The binder covers a mostly helical surface of the ribosome-associated translation inhibitor RaiA from a Candidatus Moranbacteria bacterium, where alanines and a tyrosine lie among charged side chains. It is an 80-residue minibinder. Everything said here about binding, structures and outcomes alike, is computed rather than measured.

Target sequence: MNIEFYHKNITSLGDATRAYVEEKLEALEKQTDIRDASVDIAQNKDGMFVMHVTVRAASGTEYNAEETQESVNACVDIIQDELRTQIRRDREKTRDLKRRGGRSLKKKMTIDTNARF

Starting binder: PPESEERIQELMRQLRRLMTPEDFRELQRTMEHRREYYERRPPPPPDDDDDDYYEEDEDDYYRSALRFLRRLLRYALRQQ

Backbone model:
């Protein structure tokens, strides 16, 4: 997994913080094959860190998350959870579409002309 | 376990010698953050427990902290 860092209005990350971010994002590879990630980090006027992460899966799907917190480490923790949730929902949706594609639309069309509850 | 905490402290002492005081303070903050994260992990959603069983391989705090510190120490020693 290739991770690119982009910094705006901030000195570059220290080694410990960068390694922590890399570790948290690399853990996403357990859920799906990931080609690369882009990490955008800025600091706003209040001194809070704004972090944007874009993860591109080998399938071509892009997952995005953004968070603002007092530290970069706090940002990436929340972003990791958000991205894990997005990947999980996407996998469930794909599995459900395969199962439903030939059956589910038929049932919907047949059943619900009368009962709107 | 006390043995794992002792190993963490030994690695931290080695890194303190190889880092500037500023970089080492950042490492200390990162380790503090890591410990707090593991103590306050939110419970997983119950109906989505088919997360490929690999969440158990994310390990406890000690195993992940030791792996992180050993990786960082290898980088610091290469810079010498």
């Amino acid at each position: 997994m290739n991770i690119e860092f982009y910094h705006k209005n901030i000195t570059s990350l220290g080694d410990a913080t960068r390694a922590y971010v890399e570790e948290k994002l690399e853990a996403l590879e357990k859920q799906t094959d990931i080609r690369d990630a882009s990490v955008d980090i800025a600091q706003n006027k209040d001194g809070m860190f704004v972090m944007h992460v874009t993860v591109r899966a080998a399938s071509g799907t892009e997952y995005n998350a953004e968070e603002t917190q007092e530290s970069v480490n706090a940002c990436v923790d929340i972003i990791q959870d958000e991205l894990r949730t997005q990947i999980r929902r996407d996998r469930e949706k794909t599995r459900d579409l395969k199962r439903r594609g030939g059956r589910s639309l038929k049932k919907k069309m047949t059943i619900d002309t009368n009962a709107r509850f | 376990p006390p043995e794992s905490e002792e190993r963490i402290q030994e690695l931290m002492r080695q890194l303190r010698r190889l880092m500037t005081p500023e970089d080492f303070r950042e490492l200390q903050r990162t380790m503090e953050h890591r410990r707090e994260y593991y103590e306050r992990r939110p419970p997983p959603p119950p109906d989505d427990d088919d997360d490929d069983y690999y969440e158990e391989d994310e390990d406890d705090y000690y195993r992940s902290a030791l792996r992180f510190l050993r990786r960082l120490l290898r980088y610091a020693l290469r810079q010498q």

At the start, binder helix 2 lies against target Gly14, Ala16, Thr17, Tyr20 and Glu23 and extends to Asn73, Ala74 and Asp77. Binder helix 3 meets target Asp15, Ala16, Ala19 and Glu26, while the acidic loop between these helices reaches target Arg91. All mutations are in the binder, and each mutant is made from, and compared with, the best design so far.

What happens when helix 2 takes T30Y and H33N together?

Result: The mutant ranks far worse and is dropped. Binder Thr30 and His33 originally rest against target Tyr20, and His33 also hydrogen-bonds to target Asp77 and the Asn73 backbone. The mutant cannot be placed reliably, so its contacts are unknown. Crowding by the tyrosine or loss of the histidine's bonds could each be responsible.

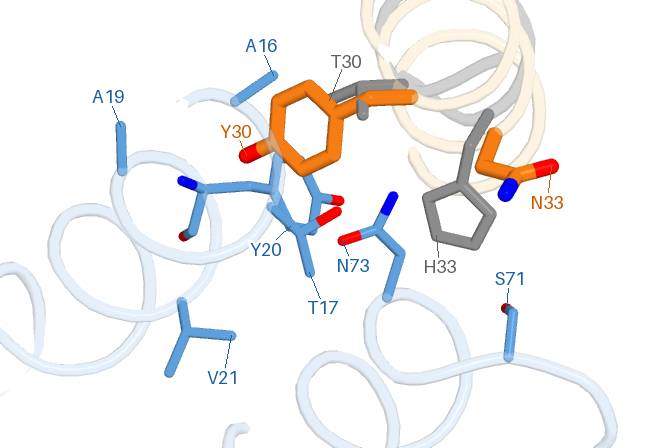
T30Y and H33N overlaid on the earlier pose near target Tyr20 and Asn73, with old side chains gray, new ones orange and target residues blue. These views use one predicted model apiece and draw its polar contacts as dashes; some don't hold up in repeat predictions, and the text doesn't count them.

How does the design fare with L27R in helix 2 and D52W in the loop?

Result: It is far inferior by the score, and the starting design stays. The mutations remove binder Leu27, which touches target Ala16, and binder Asp52, which pairs with target Arg91. No dependable pose emerges. A charge beside a small nonpolar residue may be costly, but the two effects cannot be separated.

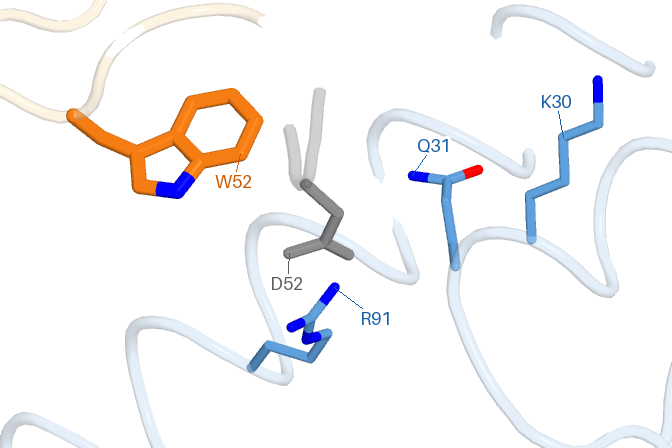
D52W overlaid on the earlier pose, near target Lys30, Gln31 and Arg91.

What comes of lengthening two loop acids with D47E and D48E?

Result: This mutant ranks better, and both mutations are carried forward. Neither position holds a steady contact with the target before or after, and the charge is unchanged. The binder shifts its pose, but the contacts do not explain the gain.

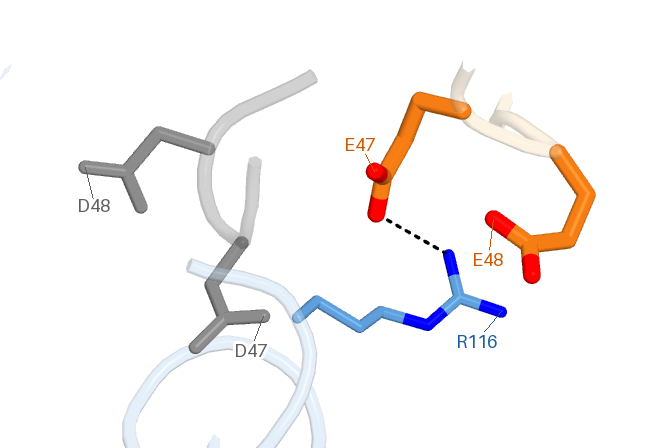
D47E and D48E near target Arg116, with the old binder overlaid on the new pose.

How does R34M, in helix 2, change the ranking?

Result: The mutant is superior by the score and becomes the best design so far. Binder Arg34 lies against target Tyr20 and forms a salt bridge with target Glu23; methionine keeps only the Tyr20 contact. Binder Arg67 now pairs with Glu23, and binder Arg71 settles against target Ala19 and Glu22. Binder Leu27 loses its packing with target Ala16, and binder Thr30 its hydrogen bond to target Asn73. A flexible, nonpolar side chain plausibly suits the tyrosine ring, especially when another arginine can take over the salt bridge.

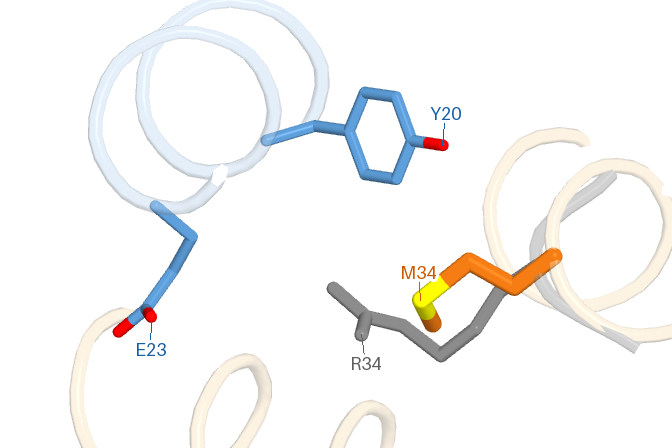
R34M beside target Tyr20 and Glu23.

What follows from D50P and E56S in the loop, with Y75A in helix 3?

Result: The ranking is about the same, and the mutations are not kept. Alanine gives up binder Tyr75's contact with target Ala19 and its hydrogen bond to target Glu22, and binder Arg71 loses its salt bridge to Glu22. The loop loses only a glancing contact with target Lys30. Binder Leu27 regains target Ala16, which may compensate, or the lost contacts may simply matter little.

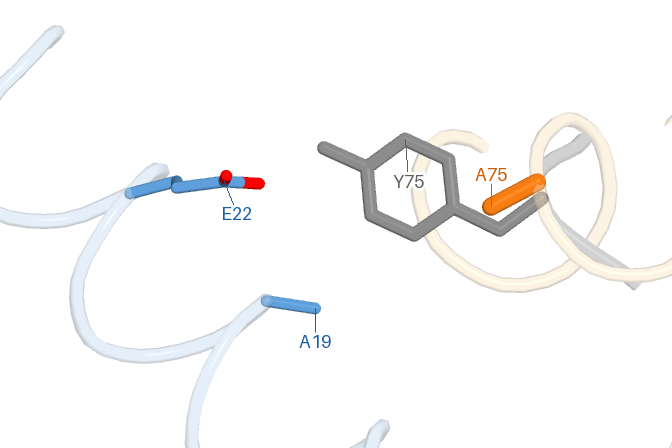
Y75A beside target Ala19 and Glu22.

What does E26M do in helix 2?

Result: It ranks worse, so the glutamate stays. Binder Glu26 fits against target Gly14 and Ala16 and hydrogen-bonds to both the backbone and side chain of Thr17. Methionine only grazes Ala16 and Thr17, and binder Arg71 loses its packing with target Glu23. Backbone NH groups near the start of a helix often lack partners, so a carboxylate probably satisfies this spot as methionine cannot.

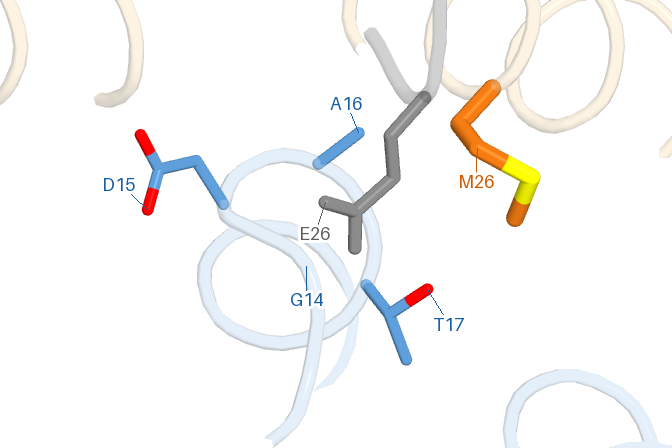
E26M beside target Gly14, Asp15, Ala16 and Thr17.

How do two phenylalanines in helix 2, M34F and Y37F, compare with the residues they replace?

Result: The pair is inferior by the score and is set aside. Binder position 34 still touches target Tyr20, and position 37 still touches target Asp77. New hydrogen bonds even appear, from binder His33 to target Tyr20 and from binder Ser64 to target Glu23. The contacts therefore do not account for the decline; a stiffer side chain at 34 and the missing hydroxyl at 37 are both candidates.

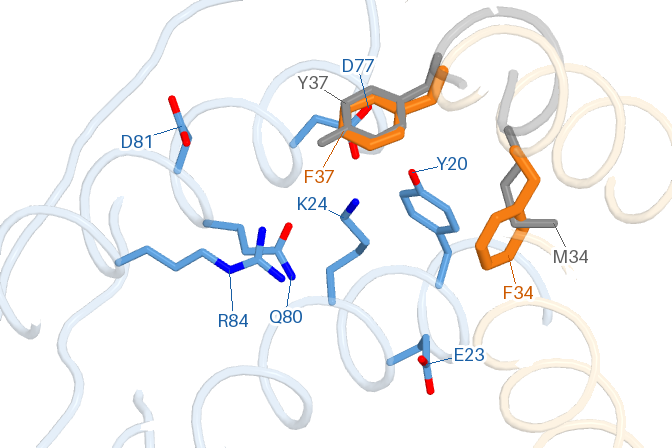
M34F and Y37F near target Tyr20, Glu23 and Asp77.

What is the effect of D52A and Y54F in the loop?

Result: The mutant ranks about level and is not adopted. In the current pose, binder Asp52 sits near the like charge of target Glu92. Alanine removes that pairing, but binder Asp51 then approaches Glu92, perhaps cancelling any relief. Binder position 54 has no lasting contact with either ring.

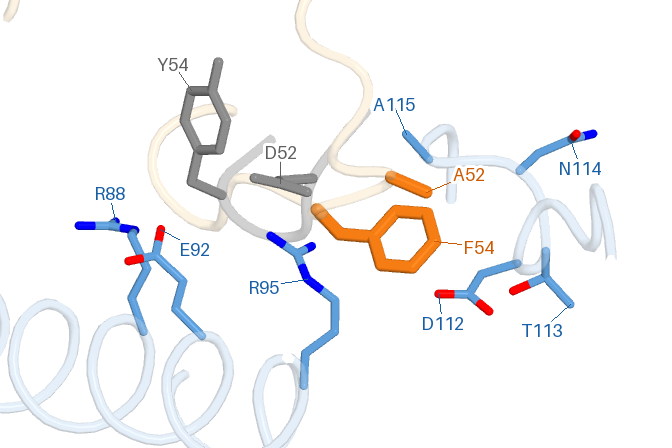
D52A and Y54F near target Arg88, Glu92 and Arg95.

Where does a mutant with E26R in helix 2 and D57E in the loop rank?

Result: It ranks far worse and is discarded. Arginine loses binder Glu26's hydrogen bonds to target Thr17 and only brushes Ala16. Helix 3 loosens too: binder Phe68 leaves target Ala16, and binder Arg71 no longer lies against target Ala19 and Glu22. Binder position 57 merely trades faint contacts. Given E26M, the charge reversal is the likelier cause, though it is not tested alone.

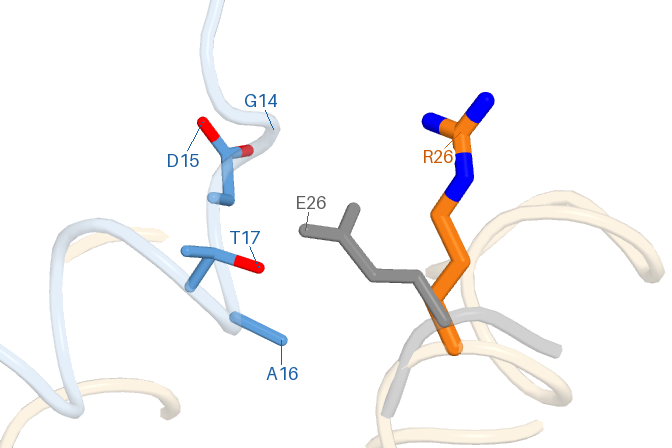
E26R beside target Gly14, Asp15, Ala16 and Thr17.

What does shortening a loop acid with E56D do?

Result: The ranking hardly moves, and Glu56 is retained. Binder Glu56 only skims target Lys30, whereas aspartate lies against it and forms a salt bridge. An ion pair on a flexible loop may gain little, since it competes with water and restricts motion.

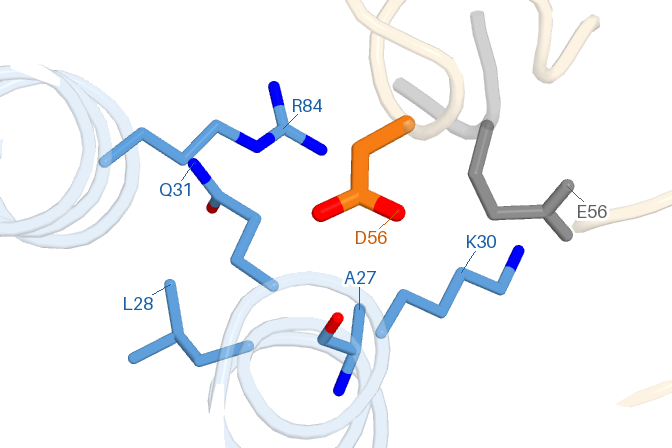
E56D near target Lys30, Gln31 and Arg84.

How does the design respond to T30F in helix 2 and D57L in the loop?

Result: By the score it is far inferior, and neither mutation is kept. Binder Thr30 sits against target Tyr20, while binder Asp57 scarcely reaches target Gln31 and Arg84; the mutant has no trustworthy pose. Both mutants with an aromatic ring at position 30 end this way, which suggests limited room, although each carries a second mutation.

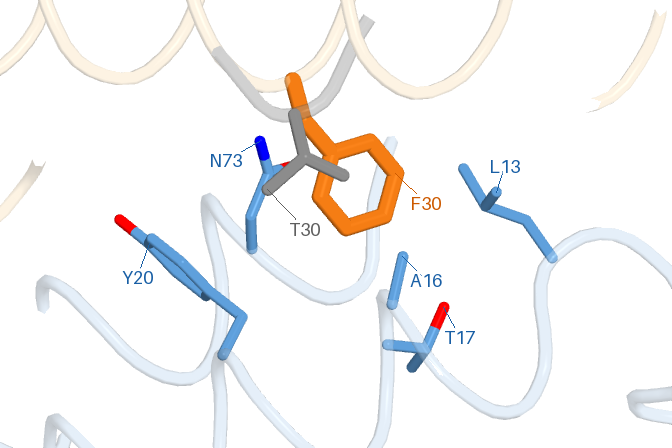
T30F among target Leu13, Ala16, Thr17, Tyr20 and Asn73.

What about Y37N in helix 2 with Y53F in the loop?

Result: This combination ranks worse and is left behind. Asparagine hydrogen-bonds to target Tyr20 and Asp77 in place of binder Tyr37's packing against Asp77. Binder Tyr53 lies against target Arg88, whereas phenylalanine only grazes Arg91. The new hydrogen bonds may not repay the lost ring contacts, but either mutation could be the cause.

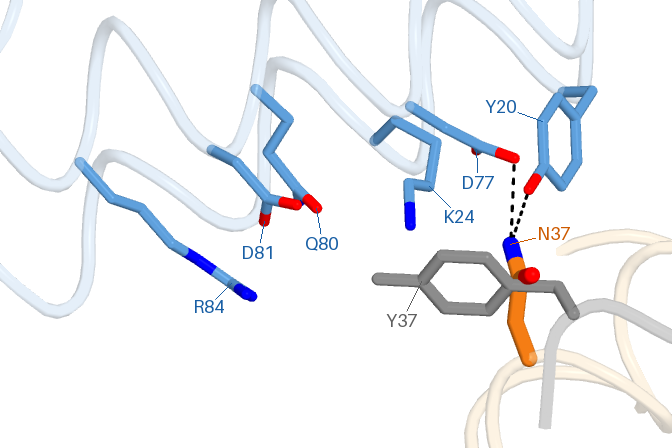
Y37N near target Tyr20, Lys24 and Asp77.

What happens when D52Q alone neutralizes a loop acid?

Result: The two designs are about equal by the score, so Asp52 stays. Glutamine avoids the like charge of target Glu92 and rests against target Arg88. As with the mutant carrying D52A, this suggests that the charge here matters little in the current pose.

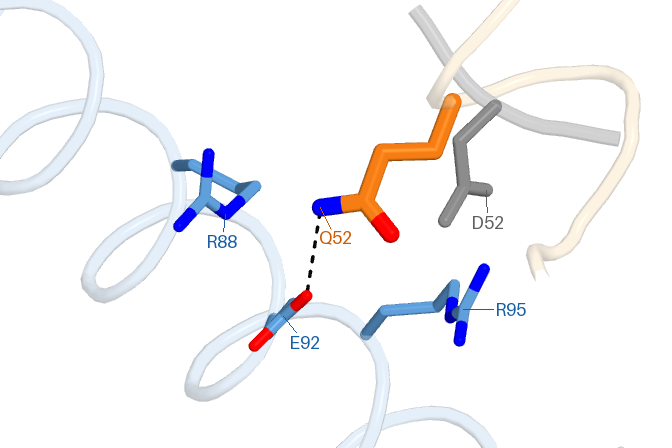
D52Q near target Arg88, Glu92 and Arg95.

How does D57S, further along the loop, fare?

Result: It ranks about the same and is not taken up. Serine loses binder Asp57's faint contacts with target Gln31 and Arg84, which apparently contribute little.

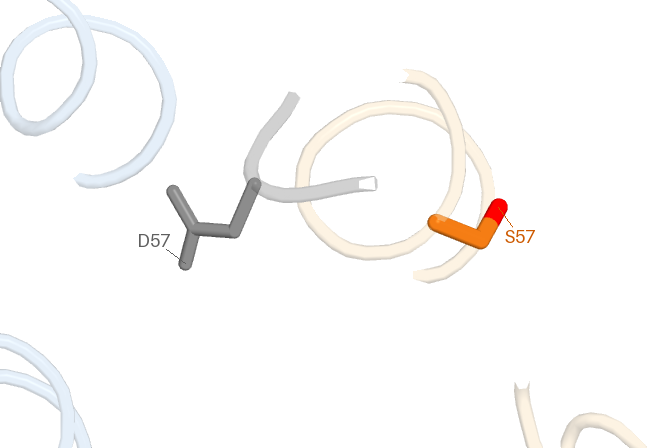
D57S with the old binder overlaid on the new pose and no target residue close enough to draw.

What do two aspartates in helix 2, E26D and Y37D, bring?

Result: The mutant ranks far worse and is rejected. Binder Asp26 keeps a hydrogen bond to target Thr17 but loses the backbone bond and the fit against Gly14 and Ala16, presumably because it is too short. Binder Asp37 gains a salt bridge to target Lys24 but sits against the like charge of target Asp77. Binder Arg41 and Asp49 also come near like charges, target Lys24 and Glu92 respectively. Both mutations plausibly contribute.

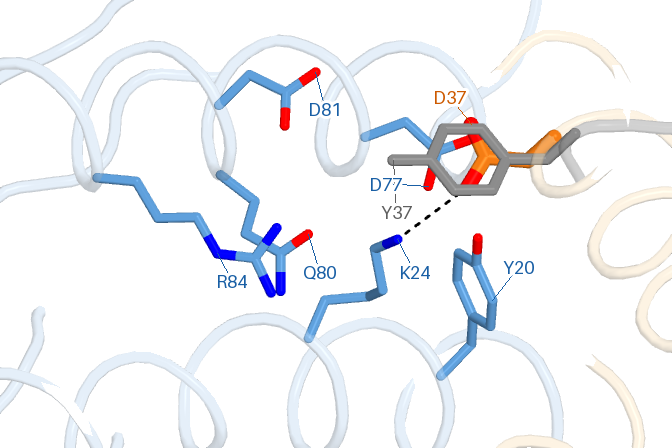
Y37D near target Tyr20, Lys24 and Asp77.

What is the outcome of L27A in helix 2 with F68W and A76V in helix 3?

Result: The mutant ranks better, and all three mutations are carried forward. Tryptophan keeps binder Phe68's contacts with target Ala16, Ala19 and Tyr20 and adds a hydrogen bond to the Ala16 backbone, something a phenyl ring has no NH to make. Binder Tyr75 also gains a contact with target Asp15. Binder position 27 only brushes target Ala16 before and after, and position 76 has no steady contact. F68W is thus the likeliest source of the gain, but no mutant isolates it.

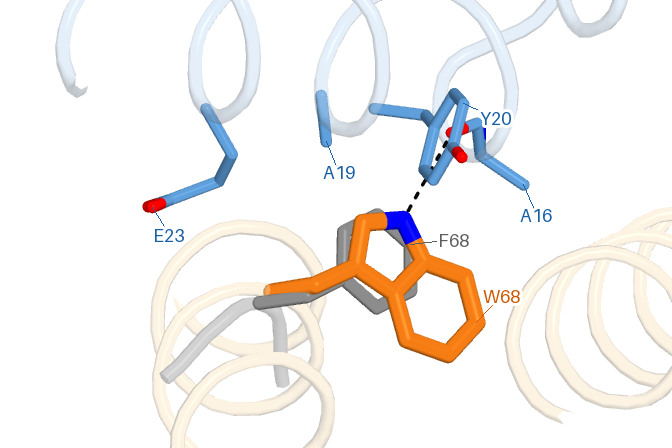
F68W beside target Ala16, Ala19, Tyr20 and Glu23.

How do the loop mutations D52E and D59E affect this design?

Result: Its rank is essentially unchanged, and they are not kept. Binder Glu59 gains a salt bridge to target Lys30, while binder Glu56 loses one to target Arg88 and position 52 loses a faint touch on target Arg95. The loop seems to exchange one ion pair for another.

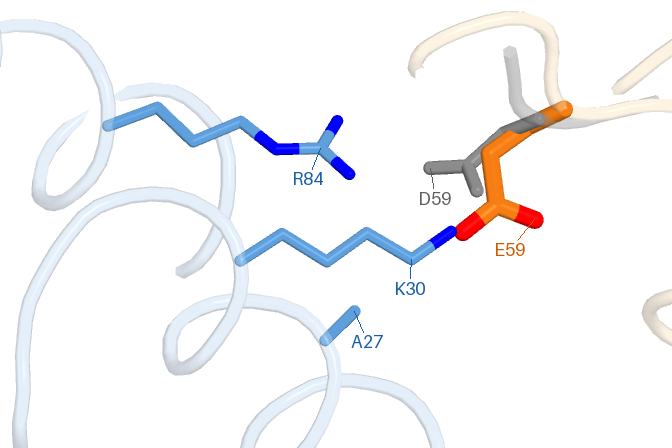
D59E near target Ala27, Lys30 and Arg84.

What results from R29E in helix 2, D60R in the loop and L66I in helix 3?

Result: The mutant roughly ties with the best design so far, which stays. None of these positions holds a steady target contact before or after, which may be why two charge reversals are tolerated. Binder Glu56 again loses its salt bridge to target Arg88 without evident cost.

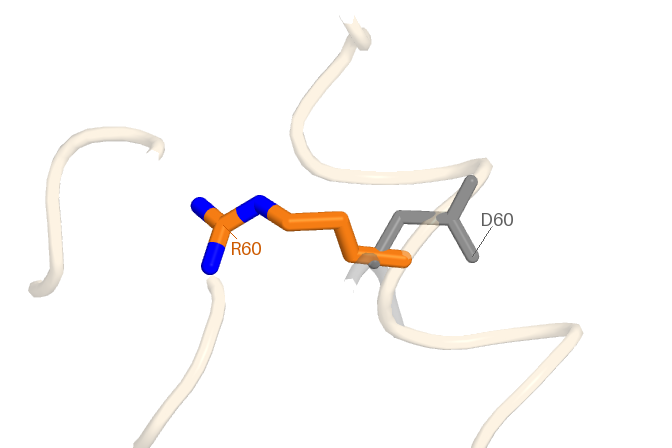
D60R, with no target residue close enough to draw.

The best design overall carries L27A, R34M, D47E, D48E, F68W and A76V. It ranks far better than the start, and its interface is predicted with confidence.

Final binder: PPESEERIQELMRQLRRLMTPEDFREAQRTMEHMREYYERRPPPPPEEDDDDYYEEDEDDYYRSALRWLRRLLRYVLRQQ

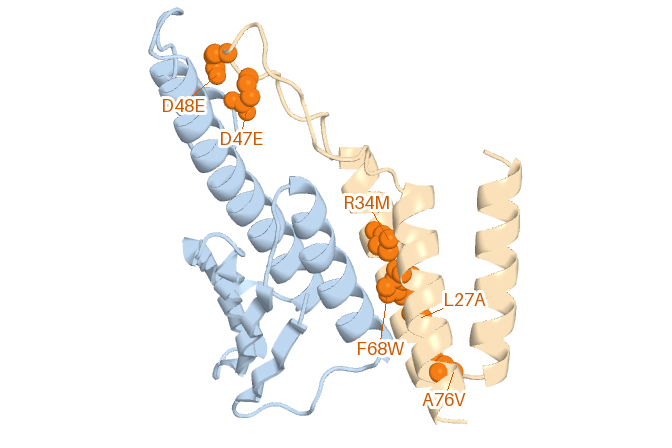
The final complex, with the target pale blue, the binder pale orange and side chains that differ from the start as orange spheres.

The predictions favor a binder that covers target Ala16, Ala19 and Tyr20 and makes hydrogen bonds around that patch. On binder helix 2, they favor glutamate at 26, long enough to reach the backbone of target Thr17, and flexible, nonpolar methionine at 34 against target Tyr20. Compact Thr30 beside target Tyr20, and His33 and Tyr37 against target Asp77, also appear worth keeping, though that evidence comes from paired mutations.

On binder helix 3, the favored design has tryptophan at 68, offering both a broad ring and a hydrogen bond donor. Binder Arg67 and Arg71 face the acidic row of target Glu22, Glu23 and Glu26, and binder Leu72 covers target Asp15 and Ala16, although these three are never varied.

In the binder, the predictions disfavor replacing Glu26 and, less certainly, aromatic rings at 30, arginine at 27 and small polar or acidic residues at 37. They favor the loop with glutamates at 47 and 48 for no visible reason, but adding or swapping the loop's salt bridges does little for predicted binding.